Engineer: The binder covers a largely helical surface of the DUF4219 domain-containing protein from Austropuccinia psidii MF-1, along with its N-terminal stretch.

The target sequence is: MNEKTLEIKDISSIPILDGTNYGHWQMRMKIYLRSRDLLDVCEKSRINDASTSASNRWSKASFEAINIITTRLTERVFREIINSETIENSHLLWSKISEQYASKRAVNRGRV

The starting nanobody is: QVKLEESGGGLVQAGRSLRLSCAASEHISDFILMGWFRQAPGKERESVAVINTRLSMISYADSVKGRFTISRDNAKKTLYLQMNSLKPEDTAVYYCAAELRTGIASWSWGQGTQVTVSS

The two are predicted to dock like this:
Amino acid sequence: MNEKTLEIKDISSIPILDGTNYGHWQMRMKIYLRSRDLLDVCEKSRINDASTSASNRWSKASFEAINIITTRLTERVFREIINSETIENSHLLWSKISEQYASKRAVNRGRV
Amino acid sequence: QVKLEESGGGLVQAGRSLRLSCAASEHISDFILMGWFRQAPGKERESVAVINTRLSMISYADSVKGRFTISRDNAKKTLYLQMNSLKPEDTAVYYCAAELRTGIASWSWGQGTQVTVSS
């Protein structure tokens, strides 16, 4: 089974999230994660009735995604986002980053 | 300016071991990623072993997994690569490199050390 390795030149193209650049960070991170087949474990929660094999693939991909994401955070963002839950679950990590740093406009909900 | 200096390369017979060292001018905690890279003649430079310094998570290239071990000594500001069961295809210039924690993502590279593995 092939394991994916951090590739320095590809990872470095993703800016470091500092709270002012979420849109740029998110766009490049999604592209990279998708190219590695890691985006689904960030955007979707684990399937509860998955086979043992599917559960193991999810966990491996989840840890790979967390490793990649954490290299692209400032120390301040890392401290705000990483805890006992997000360190073990890429979907929770991804969701917390979105919750904390994405712009929200309740009045302009349909504006995209 | 961060400086990285590799040592420990040389000529070695297949099946033998080498240990590379990389001395850094700064504390390893000042880096985001740090690791070993290699470039064989006519090939692109590839990552060999990289550590995410915040999580202490290590990634190895498939070709070296189980044979190479990255480690560090924070007190000595030194990164190591233990290379066991060396093969002729491990012949390359080995570089130590680190990504700085500062706001502009930038990499510092060592000068490289030659590793040659003979049959």

Analyst: All structures and binding effects here are model predictions, not experimental findings. Numbering runs sequentially along each chain, without an antibody scheme.

Engineer: How would you characterise the binding outcome of Met57→Tyr in the binder's CDR2?

Analyst: Improved predicted binding, so this candidate becomes the baseline. Both side chains rest against target Asn67. The broader aromatic ring may cover that part of the helix better.

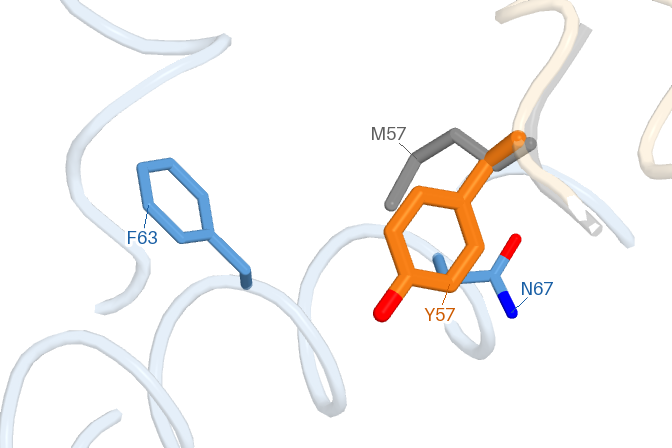
Met57→Tyr near target Phe63 and Asn67, with the old side chain gray, the new one orange and target residues blue. The close-ups each come from a single predicted structure, whose polar contacts are dashed; the text goes by what most predictions agree on, which may be fewer bonds.

Engineer: What is the expected outcome of Arg54→Phe and Tyr57→Phe in CDR2, with Glu99→Trp in CDR3?

Analyst: Probably greatly diminished binding, with no reliable placement. Binder Arg54 and Glu99 normally form salt bridges with target Glu75 and Arg72. Neutral rings cannot replace those charges, though no single substitution can be blamed.

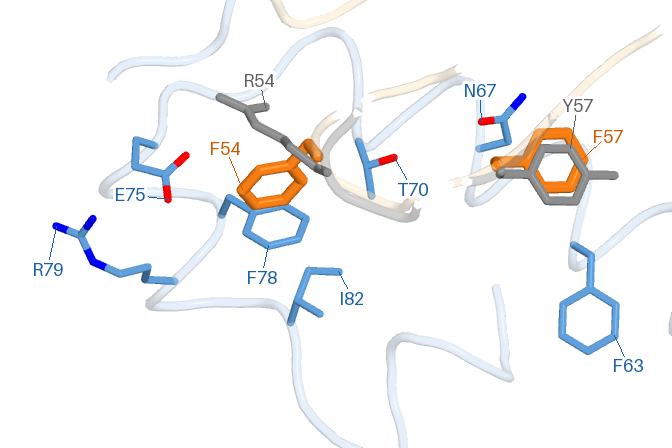
Arg54→Phe and Tyr57→Phe overlaid on the earlier pose, near target Phe63, Asn67, Glu75 and Phe78.

Engineer: Estimate what Ser59→Ala in CDR2 with Glu99→Tyr does to binding.

Analyst: It likely impairs it severely, leaving the pose uncertain. Binder Ser59 only grazes target Leu6 and Asn67, while tyrosine gives up the charge pairing with target Arg72. Either could matter.

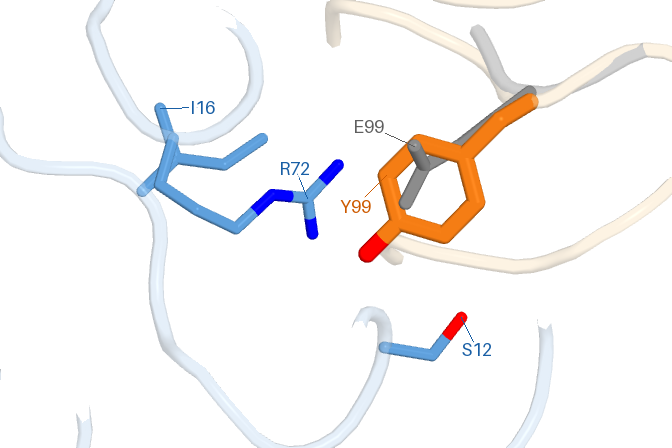
Glu99→Tyr overlaid on the earlier pose, near target Ser12, Ile16 and Arg72.

Engineer: Hypothetically, would Asn52→Ser and Leu55→Pro in CDR2, plus Arg101→Pro in CDR3, be better or worse?

Analyst: Much worse in the prediction, and no dependable pose emerges. In the baseline, Asn52 hydrogen-bonds to target Asn67 and Thr70, Leu55 lies against target Thr70, Phe78 and Ile87, and Arg101 pairs with target Glu75. Serine has less reach, and the prolines may distort both loops.

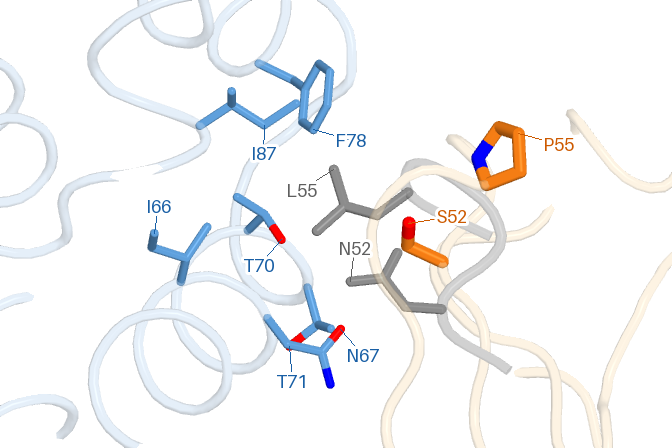
Leu55→Pro and Asn52→Ser near target Asn67, Thr70, Phe78 and Ile87.

Engineer: What's the predicted effect of Asn52→His with Arg54→Lys?

Analyst: Negative, strongly so, and the binder cannot be placed with confidence. Its Arg54 normally hydrogen-bonds to the backbone of target Thr70 and Leu73 as well as pairing with Glu75. Lysine keeps the charge but lacks arginine's branched donor group, and histidine may not reproduce Asn52's bonds.

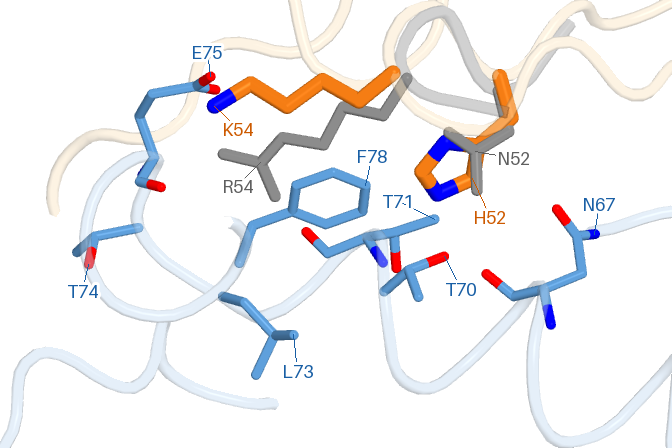
Arg54→Lys and Asn52→His overlaid on the earlier pose, near target Asn67, Thr70, Leu73 and Glu75.

Engineer: How would you describe binding with Leu55→Ser and Arg101→Pro?

Analyst: Heavily impaired predicted binding. Ser55 hydrogen-bonds to target Asn67 but leaves the hydrophobic Phe78 and Ile87 patch, while Pro101 merely brushes target Ile16 instead of pairing with Glu75. The new bond apparently cannot repay those losses.

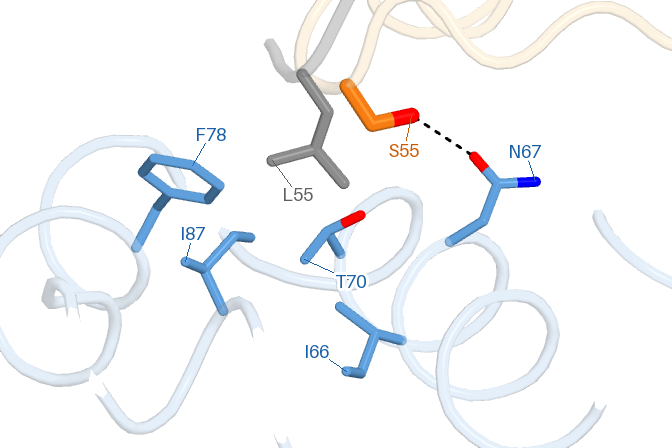
Leu55→Ser near target Asn67, Thr70, Phe78 and Ile87.

Engineer: What do you expect from Leu55→Ile alone?

Analyst: Probably improved binding, and it joins the baseline. Isoleucine keeps target Phe78 and Ile87 while trading Thr70 for Asn67. It is similarly hydrophobic but branches closer to the backbone, which may fit this patch better.

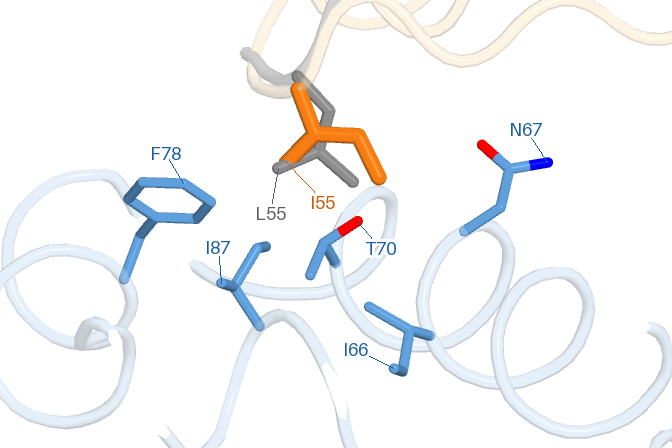
Leu55→Ile near target Asn67, Thr70, Phe78 and Ile87.

Engineer: What's your estimate for Asp30→Asn in CDR1, with Ala105→Gly and Trp107→Phe in CDR3?

Analyst: The combination likely impairs binding. Binder Trp107 touches target Ile8 and hydrogen-bonds to Ser12, whereas Phe107 sits against Ser12 and Arg72. Gly105 skims target Ile16 instead of Arg72, and position 30 makes no lasting contact either way. The pose shifts, with framework Phe37 leaving target Ile8 for Asp10 and Ile11.

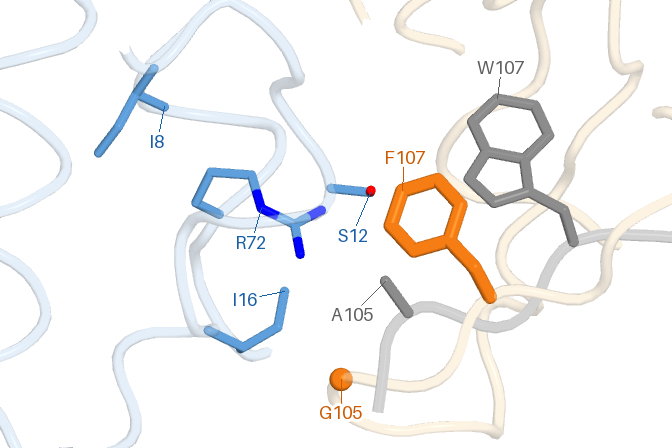
Trp107→Phe and Ala105→Gly near target Ile8, Ser12, Ile16 and Arg72.

Engineer: Would Ser59→Pro make the binder better or worse?

Analyst: Far worse, as modelled. Serine lightly touches target Lys4 and Leu6, and proline just reaches Asn67. Such faint contacts don't explain the drop, though proline may strain the binder's backbone.

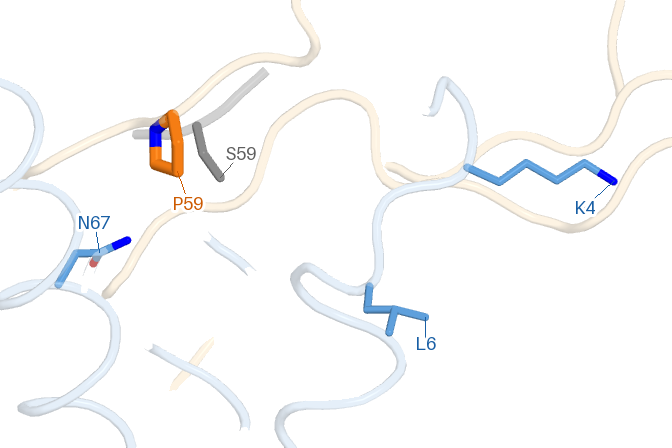
Ser59→Pro near target Lys4, Leu6 and Asn67.

Engineer: Briefly, what's the effect of Arg54→Ala?

Analyst: Negative for predicted binding. Alanine still meets target Phe78 but loses the backbone bonds to Thr70 and Leu73 and the salt bridge to Glu75. Binder Arg101 also lets go of Glu75, suggesting that Arg54 organises this polar site.

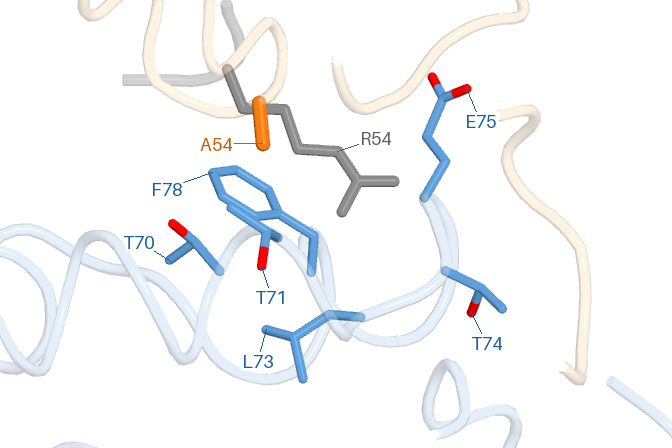
Arg54→Ala near target Thr70, Leu73, Glu75 and Phe78.

Engineer: Characterise the outcome of Ser59→Gly.

Analyst: Sharply impaired predicted binding. The light contacts with target Lys4 and Leu6 vanish, the pose moves, and framework Ser47 loses its bond to the backbone of target Leu6. Since both flexible glycine and rigid proline fare badly, serine may support the local backbone shape.

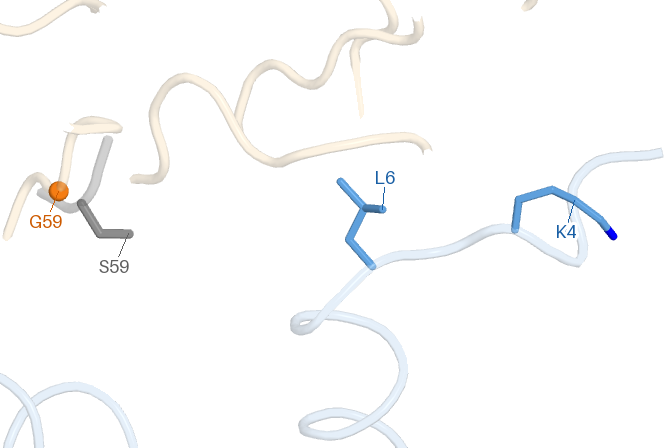
Ser59→Gly near target Lys4 and Leu6.

Engineer: What is expected from Ile32→Val in CDR1, with Gly103→Asn and Ile104→Gln in CDR3?

Analyst: Probably improved binding, and all three enter the baseline. Valine preserves the contact with target Thr71, Asn103 adds a faint touch on target Thr74 to that on Ile16, and position 104 has no steady partner before or after. The contacts don't account for the gain.

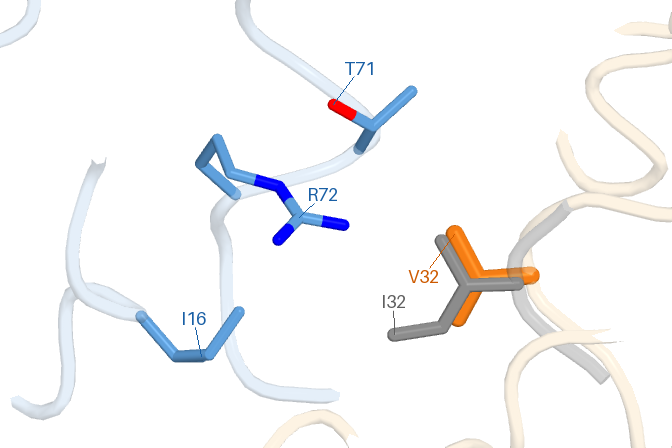
Ile32→Val near target Ile16, Thr71 and Arg72.

Engineer: Estimate the effect of Arg54→Tyr, with Thr102→Pro and Ala105→Glu in CDR3.

Analyst: They likely impair binding greatly, and the pose becomes unreliable. Tyrosine cannot supply Arg54's salt bridge. Binder Thr102 skims target Ile16 and Ala105 now rests on it, so a proline kink or a charge beside that hydrophobic residue could add to the damage.

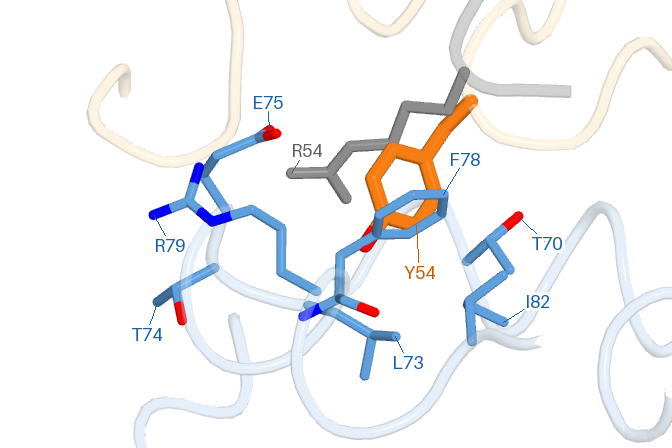
Arg54→Tyr overlaid on the earlier pose, near target Thr70, Leu73, Glu75 and Phe78.

Engineer: Hypothetically, are Tyr57→Trp, Asn103→Thr and Trp107→Asp better or worse?

Analyst: Considerably worse in the prediction. In the current baseline, Tyr57 hydrogen-bonds to target Glu3 and lies along Phe63, Glu64 and Asn67. Tryptophan retains only Phe63 and Asn67, while Thr103 loses target Thr74. Asp107 drops the bond to target Ser12 and puts a charge against Ile8, which framework Trp109 leaves. Several of these could contribute.

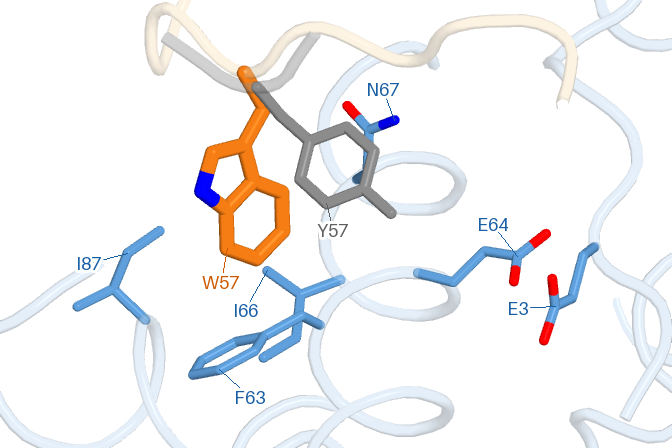
Tyr57→Trp near target Glu3, Phe63, Glu64 and Asn67.

Engineer: How do Thr102→Ser, Ala105→Gly and Trp107→Phe affect predicted binding?

Analyst: Negatively. Ser102 loses touch with target Ile16, Gly105 only grazes it, and Phe107 moves from target Ile8 toward Arg72. The binder shifts again, pulling its Val32 off target Thr71 and its Phe37 off Ile8.

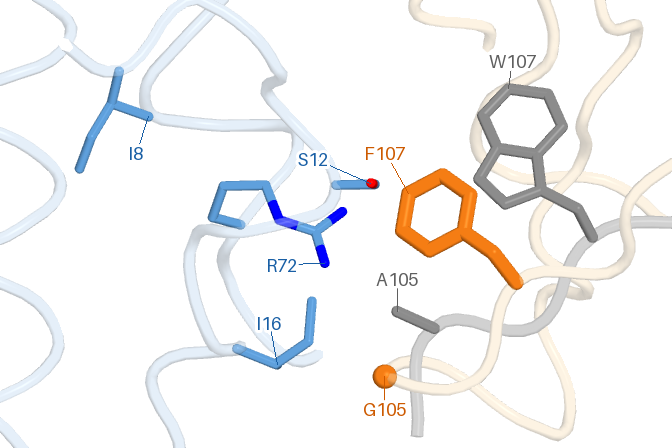
Trp107→Phe and Ala105→Gly near target Ile8, Ser12, Ile16 and Arg72.

Engineer: How would you characterise Leu33→Phe in CDR1?

Analyst: Severely impaired predicted binding, with no trustworthy pose. Leucine fits against target Leu6 and Thr71. The ring is also hydrophobic, so its bulk or shape is the likely problem.

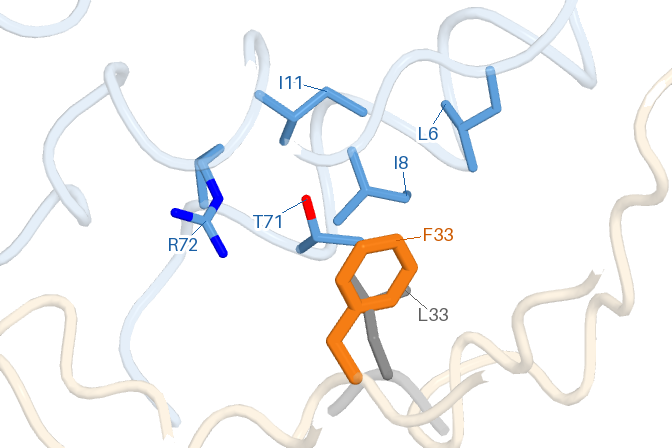
Leu33→Phe near target Leu6, Ile8 and Thr71.

Engineer: What's the expected outcome of just Ala105→Gly and Trp107→Phe?

Analyst: Probably diminished binding. Gly105 loosens the contact with target Ile16, Phe107 settles against target Ser12 and Arg72, and the shifted binder again loses contacts at Ile8 and Thr71. This pair is enough to cause the loss without Asp30→Asn or Thr102→Ser.

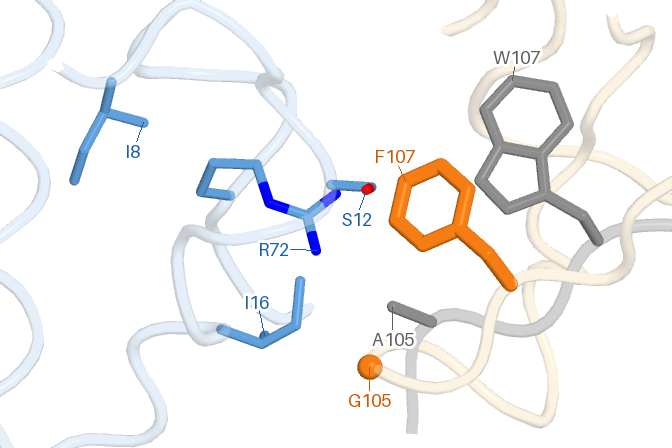
Trp107→Phe and Ala105→Gly beside target Ile8, Ser12, Ile16 and Arg72.

Engineer: Estimate whether Thr53→Leu in CDR2 with Trp107→Phe improves, impairs or maintains binding.

Analyst: It likely improves it, and both are kept. Phe107 gives up the bond to target Ser12 but stays on Ile8, while position 53 has no steady contact either way. Binder Gln104 takes over target Ile16 from Ala105 and hydrogen-bonds to the backbone of Thr71. The earlier shifts may therefore depend on Gly105, though Leu53 could be compensating here, and neither substitution earns sole credit.

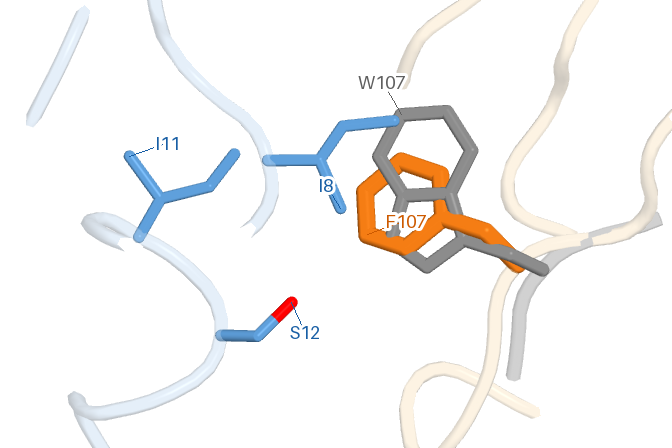
Trp107→Phe near target Ile8, Ile11 and Ser12.

Engineer: Which design comes out best overall?

Analyst: That last candidate, with a confidently modelled interface and far better predicted binding than the start. It carries Ile32→Val, Thr53→Leu, Leu55→Ile, Met57→Tyr, Gly103→Asn, Ile104→Gln and Trp107→Phe.

Its sequence is: QVKLEESGGGLVQAGRSLRLSCAASEHISDFVLMGWFRQAPGKERESVAVINLRISYISYADSVKGRFTISRDNAKKTLYLQMNSLKPEDTAVYYCAAELRTNQASFSWGQGTQVTVSS

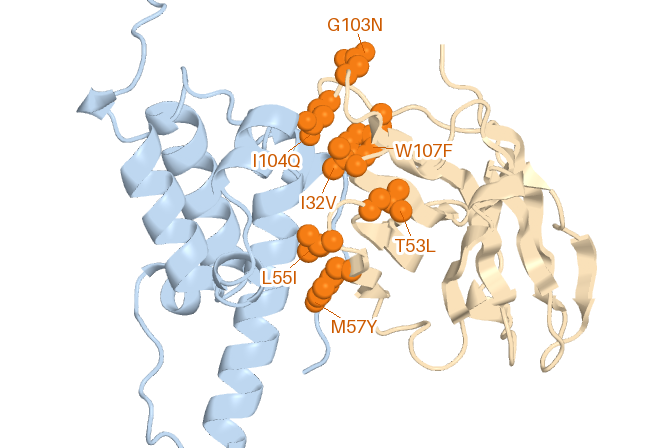
The final complex, with the target pale blue, the binder pale orange and side chains that differ from the start as orange spheres.

Engineer: So what does this target want from a binder?

Analyst: The predictions favor a polar core: binder Asn52 bonding to target Asn67 and Thr70, Arg54 engaging the target backbone and Glu75, Arg101 sharing Glu75, and Glu99 pairing with Arg72. Of these, only Arg54 is substituted on its own, so its case is firmest.

Around that core, they favor close hydrophobic fits: binder Ile55 against target Phe78 and Ile87, Tyr57 along Phe63 and Asn67 with a bond to Glu3, aliphatic residues at 32 and 33 against Thr71, and aromatics at 37, 107 and 109 around Ile8. Binder Ser47 holds the target's N-terminal stretch, and Gln104 covers Ile16.

They disfavor replacing Arg54, enlarging Leu33 to phenylalanine, putting glycine or proline at 59, and combining Gly105 with Phe107. Every candidate that removes a charge at 99 or 101 also fares far worse in the predictions, though always alongside other substitutions.